Point mutations in a minibinder modelled against ribosomal protein bS6

The starting design was an 80-residue minibinder with three helices and a short strand, modelled against the sheet and an adjoining loop of small ribosomal subunit protein bS6. All structures were predicted, and every judgment of binding came from scoring those predicted interfaces, with nothing measured.

Target sequence: MLIKYEIVCIVSGEFSEKEVKDVESNLVTTLSSNDAQSPLTKIWGKRTLAYPINKNDEGYYIQANFEMSQDKIKNVDEALRFDQKIIRYLIVKDDLFGRVPVKRKKKEAAVES

Starting binder sequence: GENLEYPKMPRIMTRKEVREFAKENAKTLLEAAKKYEEGKLSKEQKEFLADMQIANFMKNGLVDSFEELKKLGEEFLKEQ

In silico complex, binder last:
Amino acid sequence: MLIKYEIVCIVSGEFSEKEVKDVESNLVTTLSSNDAQSPLTKIWGKRTLAYPINKNDEGYYIQANFEMSQDKIKNVDEALRFDQKIIRYLIVKDDLFGRVPVKRKKKEAAVES
Amino acid sequence: GENLEYPKMPRIMTRKEVREFAKENAKTLLEAAKKYEEGKLSKEQKEFLADMQIANFMKNGLVDSFEELKKLGEEFLKEQ
């Protein structure tokens, strides 16, 4: 039985773009190792943090959306918890029934490249 | 047991639970944000603020960081 999940990770704003991509790649590998289906990852760019985390005033947000068996998500949680490059993360489990999708903000409305 | 004044956010939640956590703790968020601006935060408040940042991002899909956190708190104060 596959459950839809979303993960957001915050990594240090002091990381180079290559280091951020390495964290994203490691996340993808972790998801694939746990049989994630339809994984999609996105780096949201460097953002000012509302509150500094571990003395970081800026951070990158890395987002992943995927489907996974409920009994395997704990392996992902453990991997994220022990990843020293990830300063904060949250795993969101989408309800299969009775849910209205969270209103999405359009990227072109909120982000100017 | 530990009976903490500040809520601890689970690392795995449903989307509804994230939304409810943010709503139920909006006043606590605003108070912690004000104390942060005053340079007077406890360890528990620092962890709470960090959790609220990522929860807000997941709720809205994009975060204008500190301002967005304060807006959530202010919106709930206006409901009085």

Binder residues Arg11 to Arg15 ran along the target's sheet, making backbone hydrogen bonds with its Ile91 and Lys93. The binder's second helix laid Ile54, Phe57 and Met58 across the sheet face around target Val8, while its Glu47 and Asp51 formed salt bridges with target Arg88. Several other binder side chains surrounded Ala50 and Tyr51 of the target loop. Each candidate was made from and compared with the best design so far, called the reference.

The first candidate combined Met58 to Phe with Leu62 to Pro, and was computed to be favorable. Phe58 kept the methionine's contacts with target Glu6, Val8, Leu90 and Val92. In the following loop, Pro62 retained target Trp44 and Arg47 and added Tyr61. Binder Phe57 also reached target Gln63, and binder Val63 gained packing and a backbone hydrogen bond with target Ala50. A broad ring on the sheet and a stiffer loop may both have helped, but their effects were not separated. Both were carried forward.

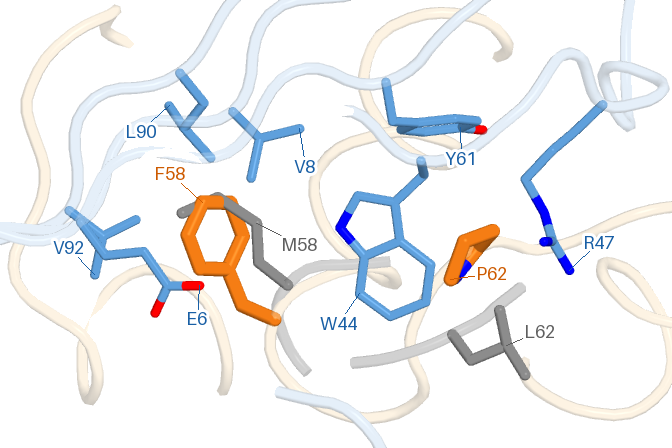
Met58 to Phe and Leu62 to Pro, with old side chains gray, new ones orange and target residues blue, including Val8, Trp44, Tyr61 and Leu90. Dashes in these pictures mark polar contacts in a single prediction; a bond that most other predictions lack is treated as absent in the text.

Ile54 to Leu, in the second helix, left the score about level. Leucine still touched target Val8, Ile10, Arg88 and Tyr89 but no longer Leu90, and binder Glu47 exchanged its salt bridge with target Arg88 for a backbone hydrogen bond. The patch apparently accepted either aliphatic shape, and Ile54 stayed.

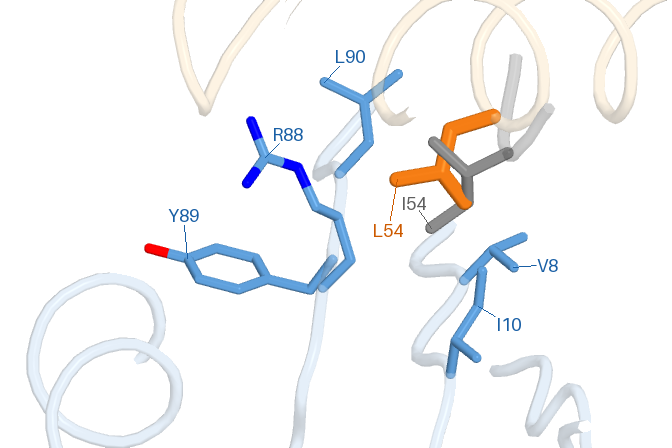
Ile54 to Leu beside target Val8, Ile10, Arg88, Tyr89 and Leu90.

Asn60 to Ile gave a predicted gain. This position, late in the second helix, only grazed the target, at Lys105 before and Lys107 afterward, so the contacts did not explain the result. Isoleucine generally suits a helix better than asparagine and may have steadied the binder. Ile60 joined the reference.

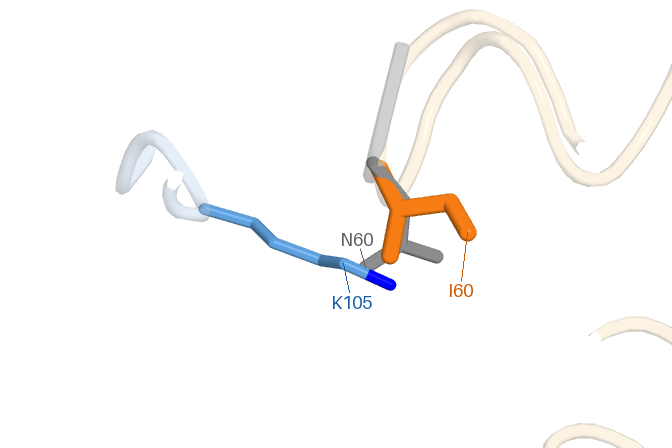
Asn60 to Ile near target Lys105.

Glu24 to Lys made no appreciable difference. Neither side chain at this first-helix position had a lasting contact with the target, which may be why the charge reversal mattered little. Binder Val18 picked up a contact with target Leu90, but the mutation was not kept.

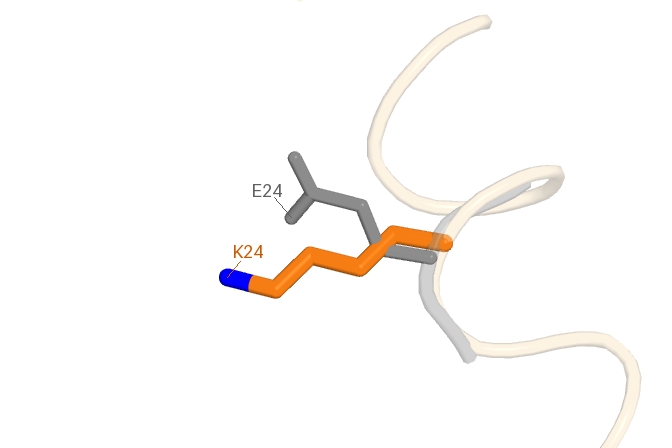
Glu24 to Lys, with no target residue close enough to draw.

Thr14 to Ser, in the binder's strand, scored about the same as the reference. The threonine's hydrogen bond to target Asp95 gave way to a serine contact with target Lys93, suggesting that this bond was dispensable. Thr14 was retained.

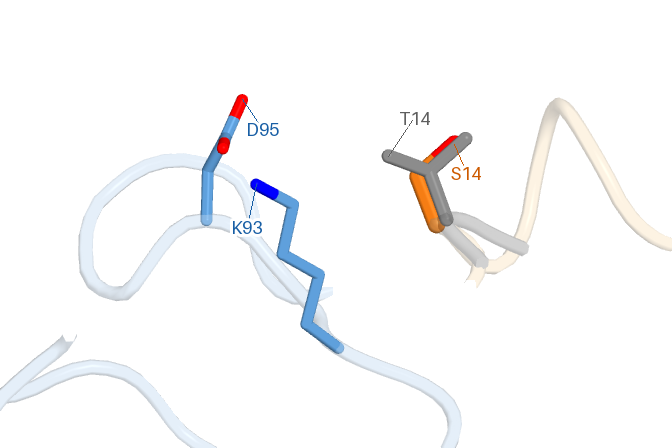
Thr14 to Ser with target Lys93 and Asp95.

Pairing Thr14 to Lys with Glu68 to His was also neutral. Lys14 lay against target Asp95 without forming the salt bridge that their charges might suggest, and position 68, in the third helix, had no consistent target partner in either form. Neither mutation was adopted.

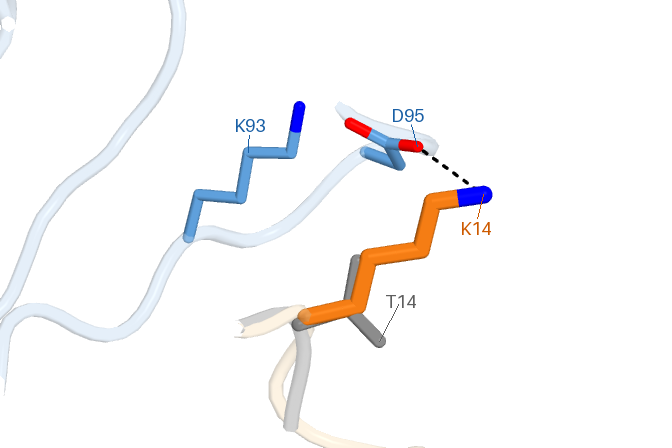
Thr14 to Lys with target Lys93 and Asp95.

The candidate carrying Leu41 to Ile was superior by the score and became the reference. From the loop between the first two helices, both residues rested against target Tyr51, and the isoleucine's branching may have fitted that ring better. Binder Val18 also met target Leu90, although that contact had appeared in neutral candidates and was therefore a weak explanation.

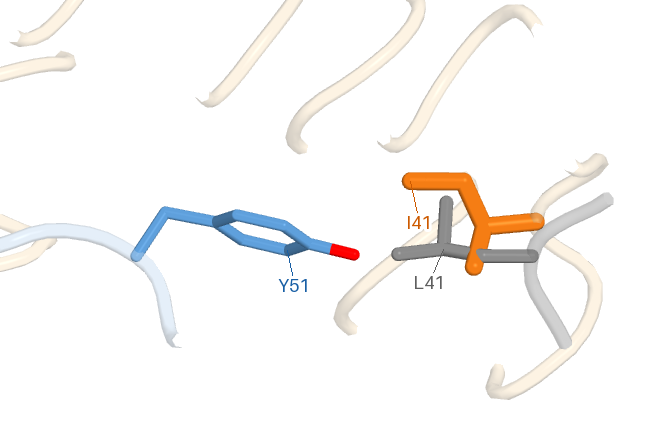
Leu41 to Ile against target Tyr51.

Lys46 to Ile together with Glu68 to Tyr produced a large predicted loss. Ile46, in the second helix, stayed against target Tyr51 and added a backbone hydrogen bond to it. However, Glu68 formed a salt bridge with target Lys107 in the current reference, and tyrosine found no steady partner. The salt bridge from binder Asp64 to target Arg47 also disappeared, as did the packing of binder Val63 on target Ala50 and binder Val18 on target Leu90. Lost charge pairing may have contributed, but neither mutation could be blamed alone, and both were dropped.

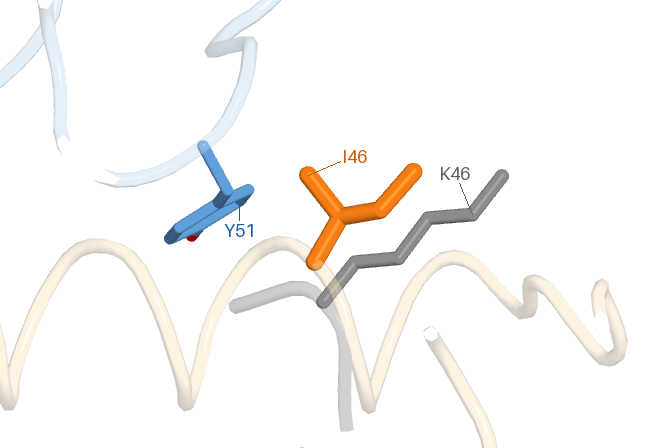
Lys46 to Ile beside target Tyr51.

Pro10 to Ile with Pro62 to Met was computed to be strongly unfavorable. Loop position 10 only brushed target Leu90 either way, and Met62 still reached target Trp44, Arg47 and Tyr61. Yet binder Val63 and Phe66 both lost their backbone hydrogen bonds with target Ala50. Because proline restricts the backbone, Pro62 may have been holding this stretch in register, though a cost from replacing Pro10 could not be excluded. Both prolines stayed.

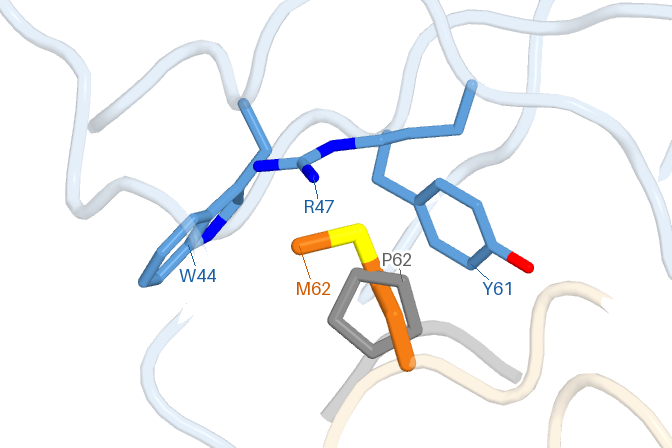
Pro62 to Met among target Trp44, Arg47 and Tyr61.

Arg19 to Met combined with Gln53 to Val left the prediction essentially unchanged. Arg19, in the first helix, had only skimmed target Gly98 and Val100, and methionine made no stable contact. Gln53, in the second helix, had touched target Leu49 and Ala50 and hydrogen-bonded to the backbone of Ala50 and Tyr51, whereas valine simply leaned on Tyr51. New nonpolar contact may have offset the lost bonds. The reference stood.

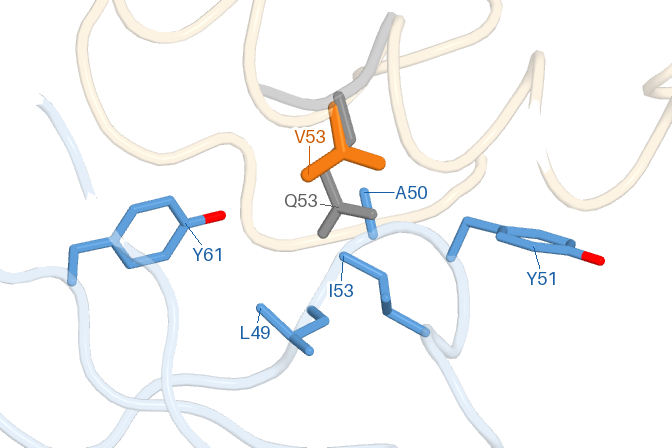
Gln53 to Val near target Leu49, Ala50 and Tyr51.

Thr28 to Ser had no clear effect on the score. Neither residue at this first-helix site engaged the target, and the candidate was set aside.

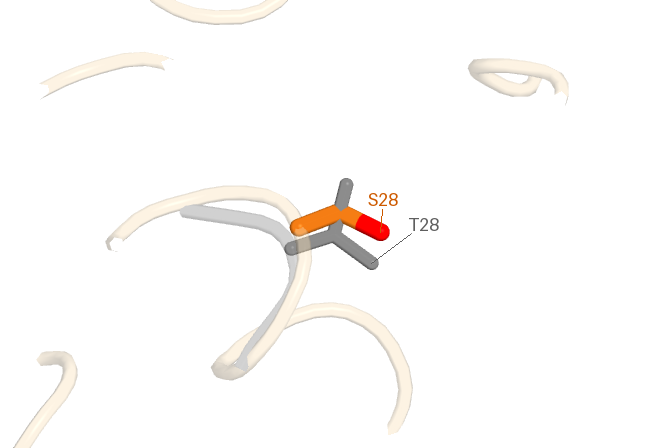
Thr28 to Ser, with no target residue near enough to show.

Asn25 to Tyr together with Thr28 to Ser yielded a predicted gain, and both entered the reference. Since Ser28 alone had been neutral, the gain probably depended on Tyr25, by itself or in combination. Neither first-helix position made steady contact with the target, and binder Val18 lost its contact with target Leu90, so the interface offered no explanation.

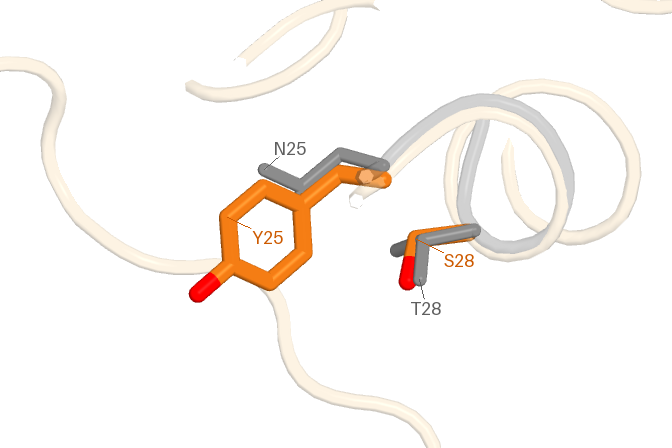
Asn25 to Tyr and Thr28 to Ser, with no target residue within drawing range.

Phe58 to Met with Pro62 to Leu, which restored two starting residues, was far inferior by the score. Met58 kept target Glu6, Val8 and Val92 but missed Leu90, and Leu62 held no steady contact. Binder Phe57 left target Gln63, and hydrogen bonds from binder Arg11 and Arg15 to the backbone of target Tyr89 and Lys93, respectively, were lost. This supported keeping Phe58 and Pro62, again without dividing the credit.

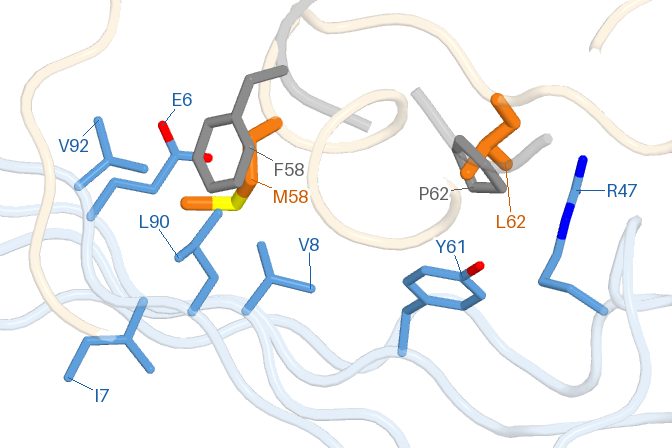
Phe58 to Met and Pro62 to Leu, with target residues including Val8, Arg47, Tyr61 and Leu90.

Val63 to Arg caused a large predicted loss and was rejected. The valine had both packed against target Ala50 and shared a backbone hydrogen bond with it, and arginine did neither. Contacts around target Tyr51 shifted too, as binder Ile41 left it, binder Gln53 lost its hydrogen bond to it, and the binder's own Ala50 moved in. A long, charged side chain seemed unsuited to this close approach between loops.

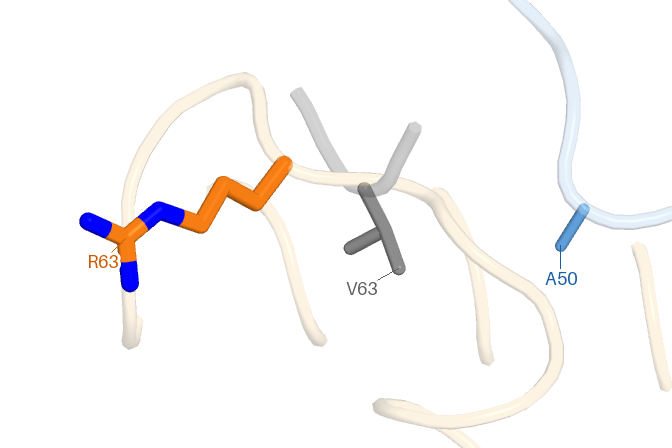
Val63 to Arg next to target Ala50.

Val63 to Ile was computed to be unfavorable, though less so than arginine. Both the packing and the backbone bond with target Ala50 persisted, so the contacts did not account for the decline. One inference consistent with both mutations was that the site had little room beyond valine, which was kept.

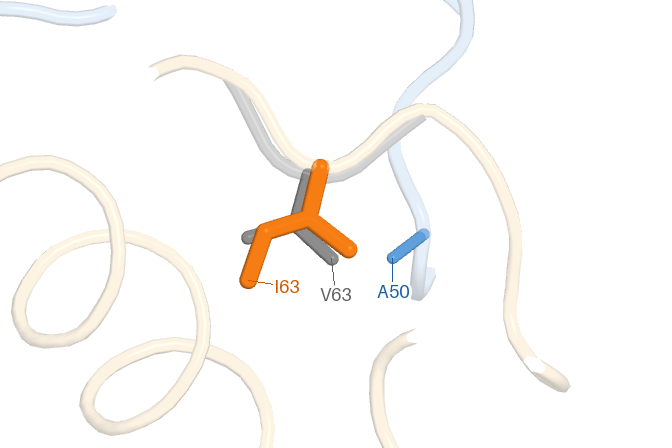
Val63 to Ile next to target Ala50.

Pro62 to Phe was inferior to the reference by the score and was not adopted. The ring touched the same target residues, Trp44, Arg47 and Tyr61, but binder Phe57 lost target Trp44 and Gln63, and binder Val63 lost its backbone bond with target Ala50. Together with the methionine and leucine candidates, this suggested that proline contributed a loop shape that hydrophobic bulk could not replace.

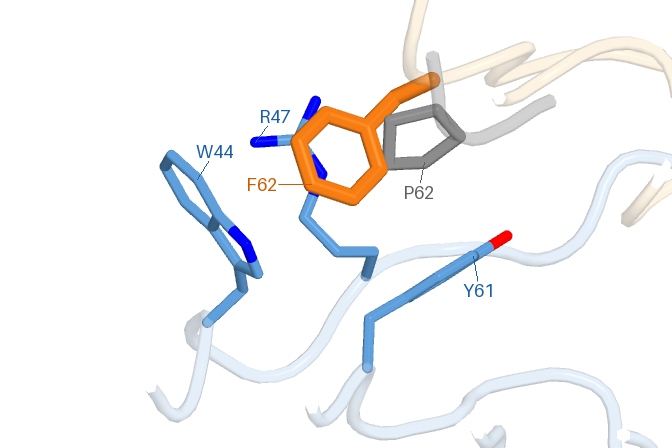
Pro62 to Phe among target Trp44, Arg47 and Tyr61.

The best design overall was the candidate that added Asn25 to Tyr and Thr28 to Ser to the earlier Leu41 to Ile, Met58 to Phe, Asn60 to Ile and Leu62 to Pro. It was far superior to the start by the score, and its interface was predicted with confidence.

Final binder sequence: GENLEYPKMPRIMTRKEVREFAKEYAKSLLEAAKKYEEGKISKEQKEFLADMQIANFFKIGPVDSFEELKKLGEEFLKEQ

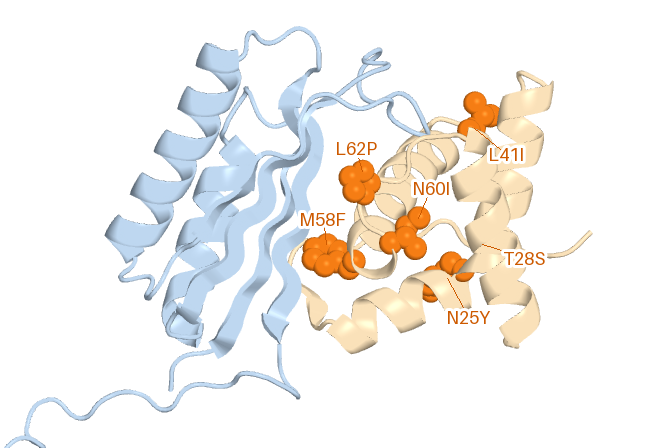
The final complex, with the target pale blue, the binder pale orange and side chains that differ from the start as orange spheres.

Overall, the predictions favored a binder that paired the backbone of residues 11 to 15 with the target's strand and covered the sheet around target Val8 and Leu90 with nonpolar side chains, aliphatic at position 54 and aromatic at 57 and 58. Complementary charges bordered this patch, with binder Arg15 facing target Glu6 and Asp94, binder Glu47 and Asp51 facing target Arg88, and binder Asp64 facing target Arg47. At the target loop, the predictions favored binder Ile41 against target Tyr51, and a rigid Pro62 followed by a compact Val63 bonded to target Ala50. Binder Ile60 and the Tyr25 and Ser28 pair were preferred despite little or no target contact. The changes to avoid, as computed, were replacing Pro62, enlarging Val63, and exchanging Lys46 and Glu68 together for isoleucine and tyrosine.